Reshaping a minibinder against shikimate kinase

The target is a shikimate kinase from Clostridia, an enzyme that phosphorylates shikimate on the way to the aromatic amino acids. The site considered here is made of helices and loops, with a mix of charged, hydrophobic and glycine residues.

The target sequence, possibly one domain of the protein, is: MKNIILCGFMGCGKTTVGENLKKKSGMNLIDTDAYIEETEGMTISKIFEKYGESYFRDLEYKACKELSKKSGIIISTGGGALTFQRNVDVLKENGTIVLIDVPLEVLKERLKNDTTRPLLQRPDKDKAMKELYEKRMPLYKNASDVVINGDNSPLKVASDILNAVK

The starting minibinder, 66 residues long, is: METKKQRAQRIIADYLLTAVGFDDDKVAAFLAEYPSFDQLRKLTKKLAAAALKAGASEEDIEAVVN

Co-folded model of the target and the binder:
């Protein structure tokens, strides 16, 4: 079975959808950032601090290549990974990239009471979200093989993903 | 206690980290490792070019790098 690669903007429910996919399919769920940290023995923030962004992006590409050699796993990528065509190309060789597409207004509603993220404490948070959404979502749509409506329960979203990739 | 300047820097750092594509829980972990203004400023300066390409506004980047 091909791999399932999950993609989505902040607030899309990617973590919860991934867990429901794992439960429904029995497939292992692997996060690329956690994979990099484990193989390097240090946090991504320390990697950025010591070696810079370009070095991290090369590690990310290496992780994408290594994980794409596996089959029947769920890969959760950091959103930035899928803006680099070399990562998209490698992941598509043995996988289906699935975008969990949630409209911006739904994301705003989901996140309106979030007190944990400094970004959401700005007076102009709606403008900041809109700018990031409008820049990122076209890149995600261009990278994806399948677009799934994420304005549903995580269980329904996971079911729709499995139906679409079979 | 967090100063007003430190709080503003954390907001900018969150924006830039989100712009380069880190998931919600990863941004929180990132910010927790860099509690001081100077540490956050150094981190975000290294991310500035990537953040601009990923959707960060020139205003937010200018505040960090200047």
């Amino acid at each position: 079975m091909k791999n399932i690669i999950l993609c989505g903007f902040m607030g899309c429910g990617k973590t919860t959808v991934g867990e429901n996919l794992k439960k429904k399919s029995g497939m292992n769920l692997i996060d690329t950032d956690a994979y990099i940290e484990e193989t390097e023995g240090m946090t991504i923030s320390k990697i950025f601090e010591k070696y810079g962004e370009s070095y991290f992006r090369d590690l990310e590409y290496k992780a994408c290549k290594e994980l794409s050699k596996k089959s029947g796993i769920i890969i959760s990528t950091g959103g930035g990974a899928l803006t680099f065509q070399r990562n998209v190309d490698v992941l598509k060789e043995n996988g289906t990239i699935v975008l969990i597409d949630v409209p911006l207004e739904v994301l705003k509603e989901r996140l309106k009471n979030d007190t944990t993220r400094p970004l959401l404490q700005r007076p102009d948070k709606d403008k900041a979200m809109k700018e990031l959404y409008e820049k990122r979502m076209p890149l995600y749509k261009n990278a994806s093989d399948v677009v799934i409506n994420g304005d549903n329960s995580p269980l329904k979203v996971a079911s729709d993903i499995l139906n679409a990739v079979k | 206690m967090e100063t007003k300047k430190q709080r503003a820097q954390r907001i900018i750092a969150d924006y830039l980290l989100t712009a380069v594509g880190f998931d919600d829980d990863k941004v929180a972990a990132f910010l927790a490792e860099y509690p001081s203004f100077d540490q956050l400023r150094k981190l975000t300066k290294k991310l500035a070019a990537a953040a601009l390409k990923a959707g960060a506004s020139e205003e937010d980047i200018e505040a960090v790098v200047n």

Every structure and binding outcome here is computed, not measured. Each round edits the reference, meaning the best design so far.

Round 1 tries E33D in the binder's second helix. In terms of binding the target, the edit is predicted to leave the binder on par with the reference. It shortens the side chain and keeps the charge. Neither design can be placed reliably on the target, so there are no contacts to compare, and the starting design stays.

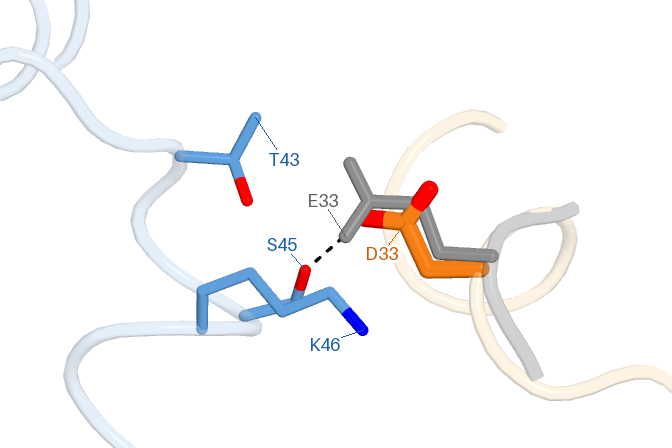
E33D is shown near target T43, S45 and K46, with the old side chain gray, the new one orange and target residues blue. Each close-up shows one of several predicted models, with close polar atoms joined by dashes; the text counts only contacts that most of the models share.

Round 2 makes D14K in the first helix. After this edit, the binder is expected to show a loss in affinity relative to the reference. Reversing the charge may be the cause, though no dependable pose is available to explain it. The edit is dropped.

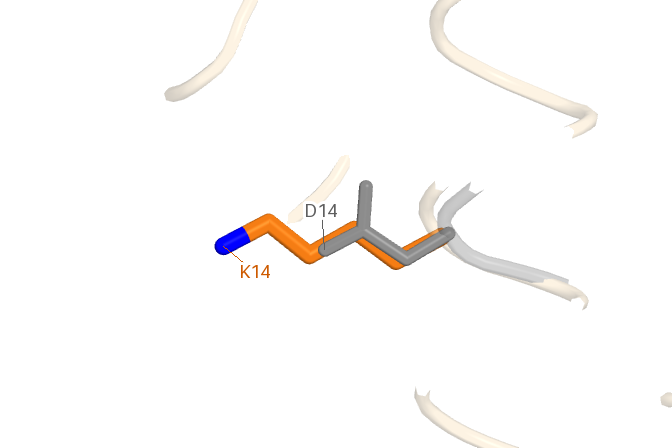
D14K is shown with the old binder laid onto the new pose and no target residue close enough to draw.

Round 3 tests Y34N in the loop after the second helix. In terms of predicted binding, this is neither a gain nor a loss. An aromatic ring gives way to a small amide, the placement remains uncertain, and the reference keeps its tyrosine.

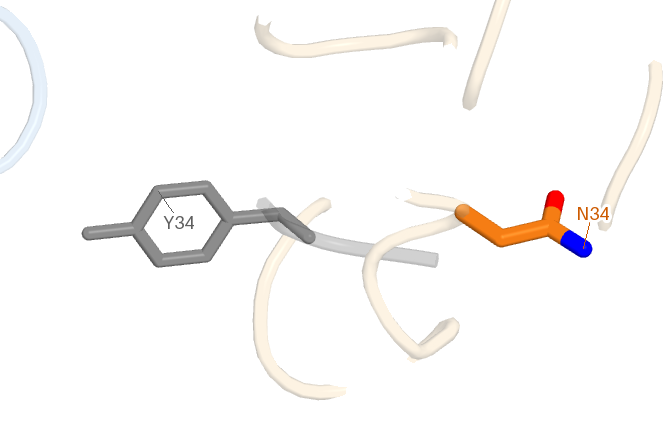
Y34N is shown with the old binder laid onto the new pose and no target residue within drawing range.

Round 4 introduces K26E in the second helix. The edit is predicted to make the binder far superior to the reference. A well-defined pose now appears, in which binder E26 rests against target D33 and G78 and hydrogen bonds to the backbone of target G79. Sitting beside the like charge of target D33 should be a cost, so local charge pairing does not explain the gain. Perhaps removing a positive charge helps the binder enter a site that includes target K14, R57 and R136. This design becomes the reference.

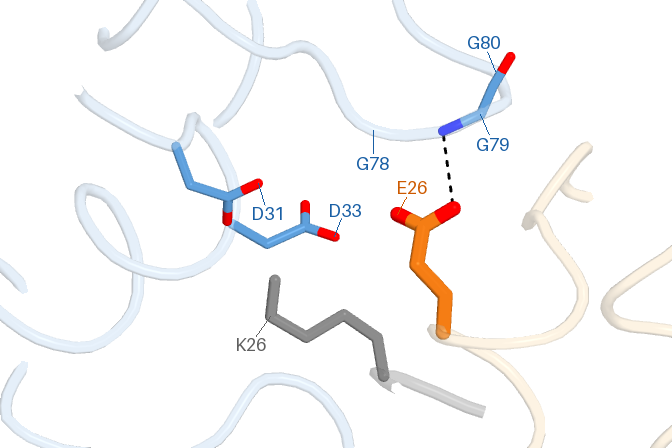
K26E is shown with target D31, D33, G78, G79 and G80.

Round 5 combines G21N, A29R and E33D. After these edits, the binder shows a predicted gain in affinity over the reference. In the loop between the first two helices, binder N21 keeps glycine's backbone hydrogen bond with target G80 but loses the one to target R136. Where alanine had no lasting contact, binder R29 reaches target D33 to form a salt bridge. Binder D33 hydrogen bonds to target T43 and S45, which glutamate only leaned against. These polar links plausibly help, but no single edit can take the credit. All three are carried forward.

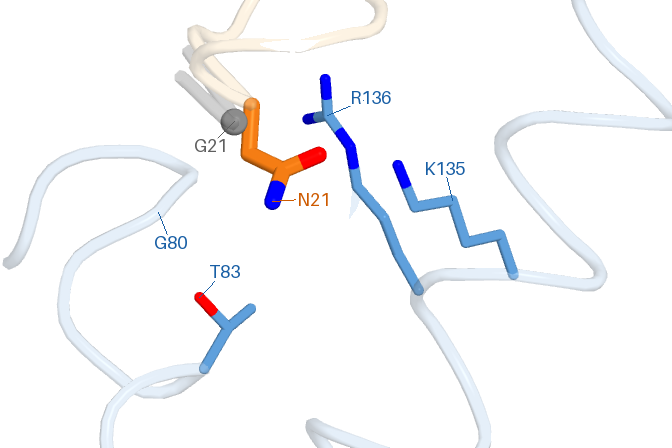
G21N is shown with target G80, T83, K135 and R136.

Round 6 tries E26L. In terms of modelled binding, it is neither a gain nor a loss. Leucine gives up the hydrogen bond to target G79, but escapes the repulsion from target D33 and nestles against target I44 and G79. These effects may cancel, suggesting that an acid is not essential here. The reference keeps E26.

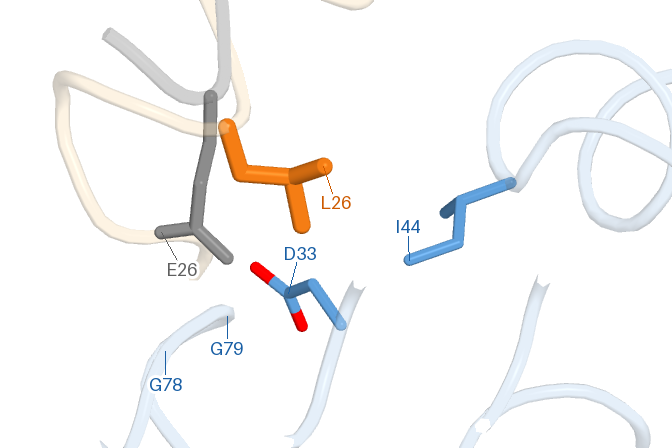
E26L is shown with target D33, I44, G78 and G79.

Round 7 brings together D24S, L31K and D33F. They are predicted to make the binder far inferior to the reference. Beforehand, binder D24 lies against target M10 and R117, binder L31 grazes target P118, and binder D33 hydrogen bonds to target T43 and S45. The variant has no reliable pose, so the damage cannot be traced, and it is discarded.

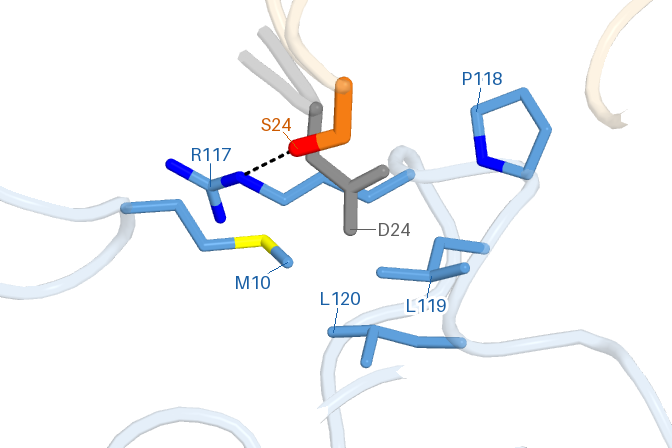
D24S is shown with target M10, R117, P118, L119 and L120.

Round 8 makes L17M, D23I and D33K. After these edits, the binder is expected to show a large loss in affinity. In the reference, L17 touches target L119, and D23 forms salt bridges with target K14 and R136. Isoleucine cannot balance those charges, which may be one reason the variant finds no convincing placement. The reference stands.

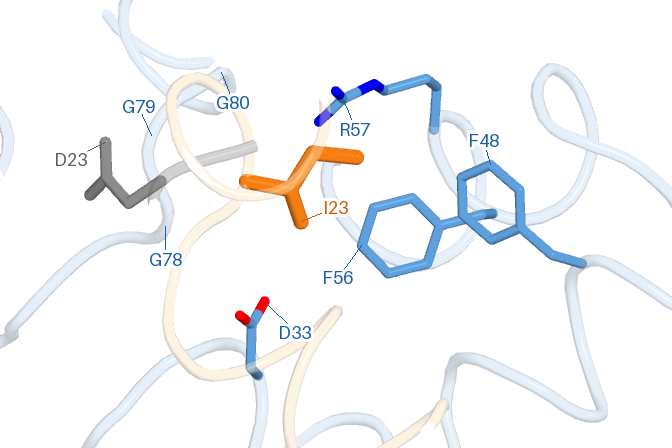
D23I is laid onto the earlier pose, among target D33, F48, F56, R57 and G78 to G80.

Round 9 tests D14H, Y15F and F30L. In terms of predicted binding, the set is a large step backward. Binder H14 only brushes target R122, with which aspartate formed a salt bridge. Binder L30 still meets target S45 but lacks phenylalanine's contact with target F48, while position 15 is marginal either way. Lost charge pairing and lost aromatic packing could both contribute, and none of the edits is kept.

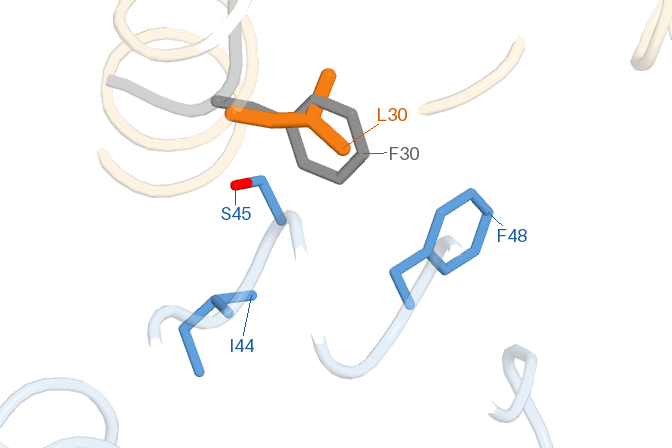
F30L is shown with target I44, S45 and F48.

Round 10 makes D14V alone. It is predicted to leave the binder far inferior to the reference. Valine settles against target P118 and L119, but the salt bridge to target R122 disappears, as do backbone hydrogen bonds from binder L17 and T18. Hydrophobic contact seems a poor substitute for the acid, consistent with the earlier D14K result. Binder D14 stays.

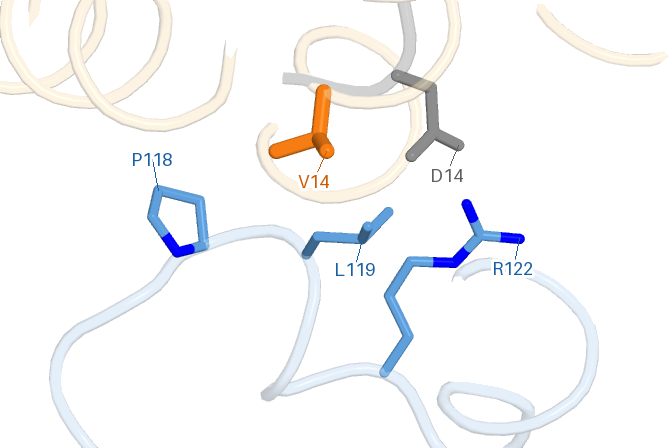
D14V is shown with target P118, L119 and R122.

Round 11 tries E26A. After this edit, the binder shows a computed loss in affinity. Alanine only skims target D33 and G79, without glutamate's packing or hydrogen bond. Since leucine is tolerated, the position appears to need enough bulk to fill the space beside the target's glycines. The edit is set aside.

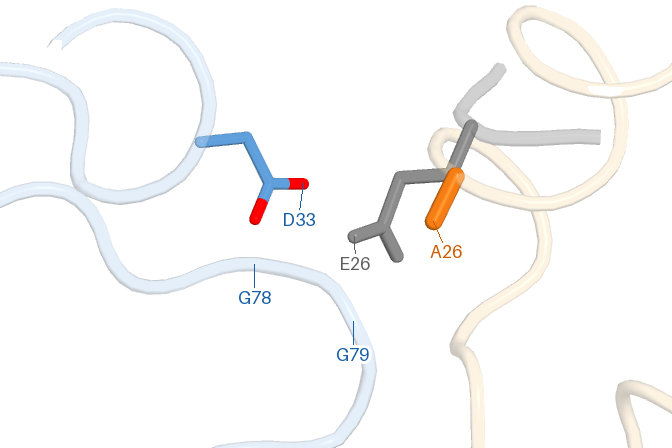
E26A is shown with target D33, G78 and G79.

Round 12 combines F22W, R29N and D33Q. In terms of modelled binding, this is a long step backward from the reference. Binder W22 retains phenylalanine's contact with target I44 and F48, but not target F56. Binder N29 loses the salt bridge to target D33, and binder Q33 loses the hydrogen bonds to target T43 and S45. Any of these losses may matter, and the reference is unchanged.

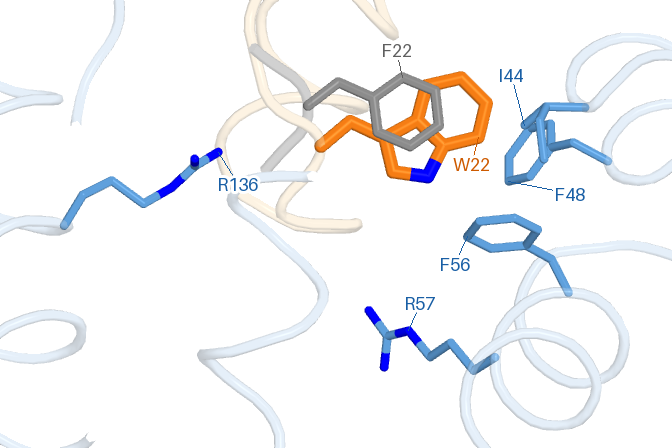
F22W is shown with target I44, F48, F56, R57 and R136.

Round 13 tests L16A in the first helix. The edit is expected to make the binder far inferior to the reference. Leucine sits against target F48, and with alanine the pose becomes uncertain. The larger side chain probably covers that aromatic ring and may also support the binder's own fold. Binder L16 is retained.

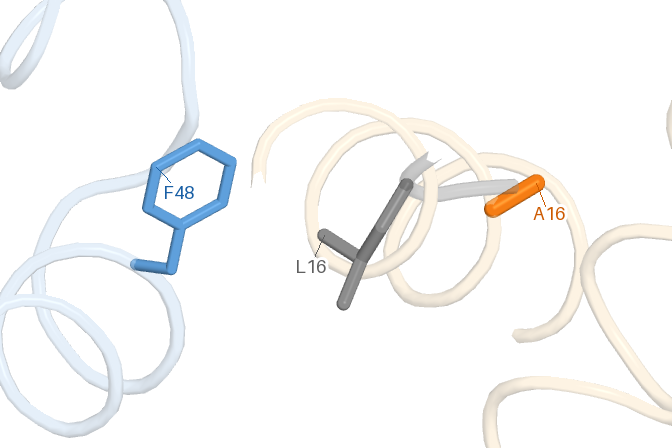
L16A is laid onto the earlier pose, beside target F48.

Round 14 makes N21G, E26K and Y34F. After these edits, the binder shows a large predicted loss in affinity. Binder K26 gains salt bridges with target D31 and D33, and binder G21 adds a backbone hydrogen bond with target G79. However, binder F34 lacks tyrosine's hydrogen bonds to target S45 and E49, the pose shifts, and binder D14 loses its bridge to target R122. Attractive local pairs apparently cannot repay the wider disruption. The set is dropped.

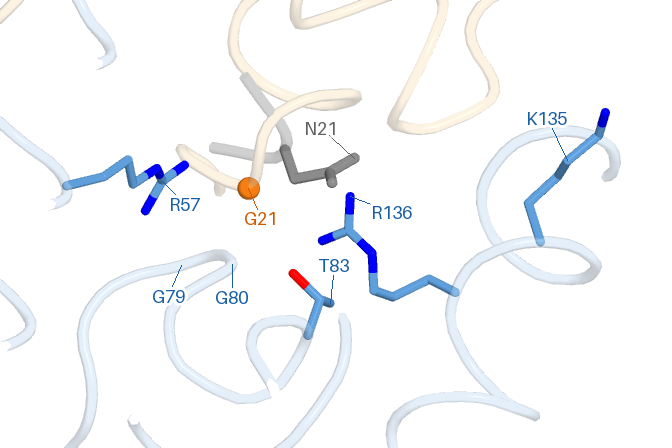
N21G is shown with target R57, G79, G80, T83, K135 and R136.

Round 15 tries F22I, E26D and Y34F. In terms of computed binding, they are a major step backward. Binder I22 no longer reaches target I44 or F56. Binder D26 keeps the repulsion from target D33 while losing contact with target G78, and binder F34 has no hydroxyl to offer target E49. Conservative changes may add up to a poorer fit, and the reference stays.

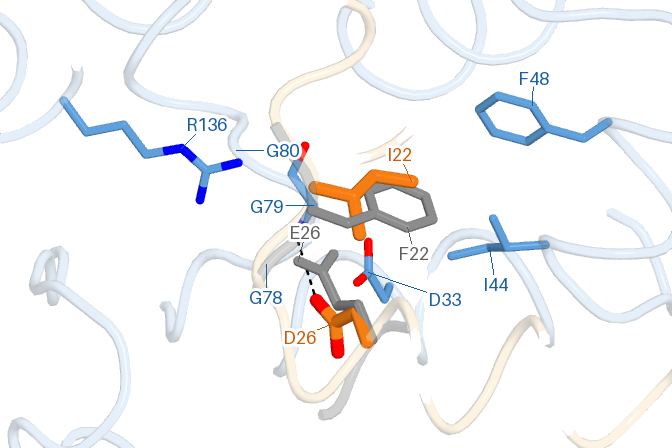
F22I and E26D are shown with target D33, I44, F48, G78 to G80 and R136.

Round 16 introduces D14Y, T18I and D23Q. They are predicted to make the binder far inferior to the reference. The acids that pair with target R122, K14 and R136 are removed, and binder T18, whose backbone bonds to target K135, is replaced. Lost charge is a likely cause, although there is no trustworthy pose to confirm it. Nothing is carried forward.

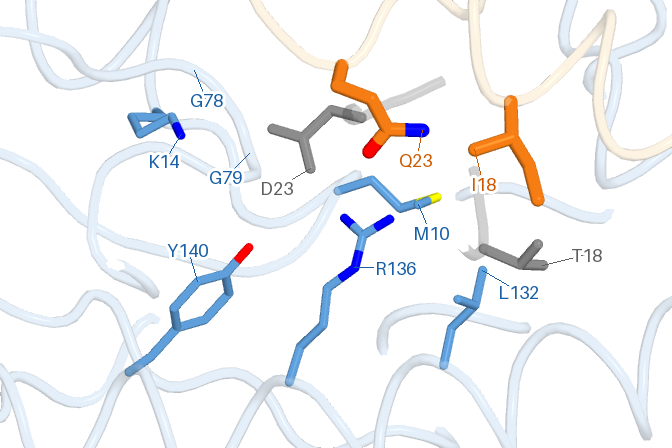
D23Q and T18I are laid onto the earlier pose, near target M10, K14, L132, R136 and Y140.

Round 17 combines N21E, V27I and R29N. After these edits, the binder is expected to show a steep loss in affinity. In the reference, N21 bonds through its backbone to target G80, V27 hardly reaches target P118, and R29 pairs with target D33. The variant cannot be placed with confidence, leaving the cause unresolved, and it is discarded.

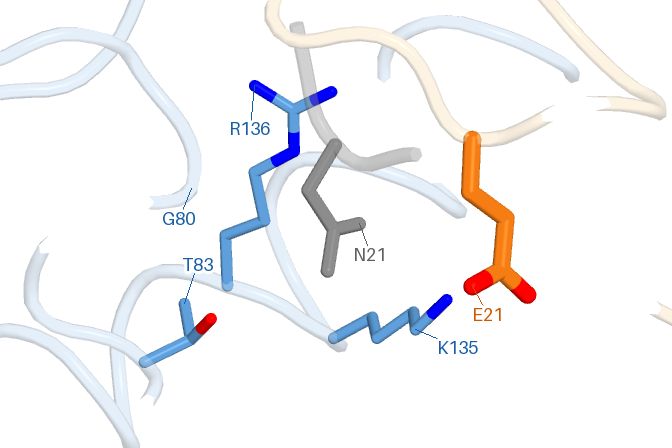
N21E is laid onto the earlier pose, near target G80, T83, K135 and R136.

Round 18 tests L17S, T18Y and F30M. In terms of predicted binding, this is a large step backward. Binder Y18 adds packing against target A128 and L132 and a hydrogen bond to target E131, while binder M30 keeps phenylalanine's partners. Yet binder S17 loses leucine's contact with target L119, and binder D33 and Y34 lose hydrogen bonding to target T43 and the S45 backbone, respectively. The losses seem to outweigh the additions, and the reference holds.

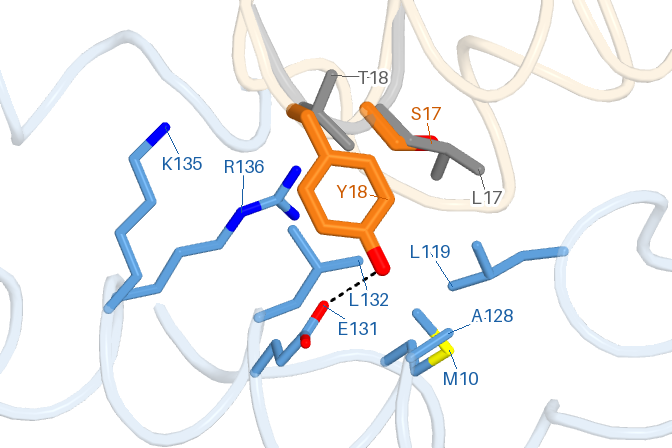
T18Y and L17S are shown with target M10, L119, A128, E131, L132, K135 and R136.

Round 19 makes V20A. The edit is predicted to make the binder inferior to the reference. Alanine preserves the backbone hydrogen bond to target R57 but gives up valine's packing against target F48 and E53, which probably explains the decline. Binder V20 stays.

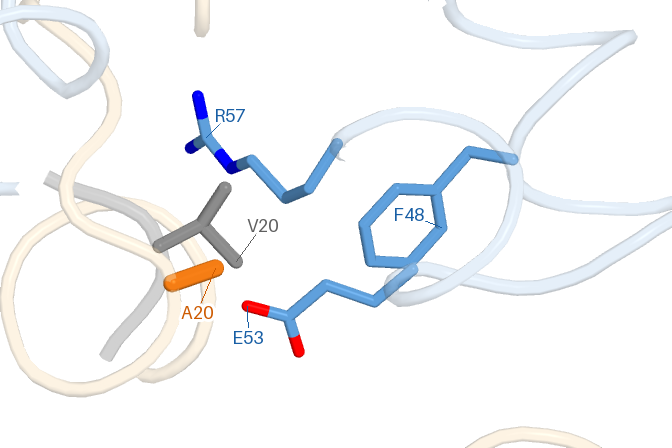
V20A is shown with target F48, E53 and R57.

The best design overall comes from round 5 and is predicted to bind far better than the start. It carries G21N, K26E, A29R and E33D: METKKQRAQRIIADYLLTAVNFDDDEVARFLADYPSFDQLRKLTKKLAAAALKAGASEEDIEAVVN

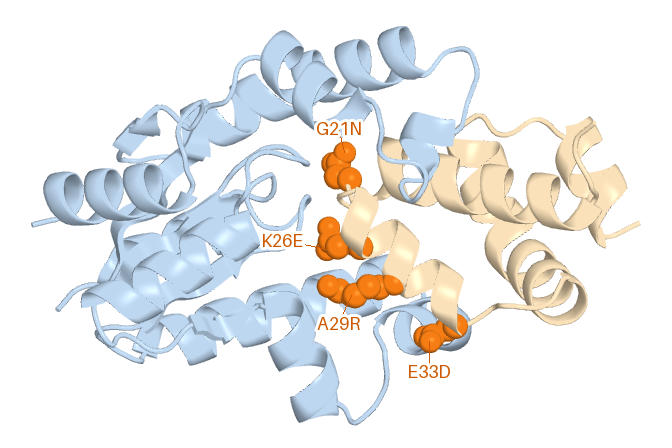
The whole final complex is shown with the target pale blue, the binder pale orange and side chains that differ from the start as orange spheres.

The predictions favor a binder that surrounds target F48 with hydrophobic side chains, here L16, V20, F22 and F30. Single edits support keeping the bulk at positions 16 and 20, while the case for the aromatic rings rests on combined edits. They also favor acids facing the target's basic residues: binder D14 against target R122 and, less directly tested, binder D23 against target K14 and R136. At binder position 26, glutamate and leucine serve about equally, alanine appears too small, and lysine is best avoided.

With less certainty about each one's share, the predictions favor binder L17 against target L119, binder R29 paired with target D33, and hydrogen bonding from binder D33 and Y34 to target T43, S45 and E49. They argue against trimming the hydrophobic patch, replacing the paired acids, or gaining a new contact at the expense of established ones.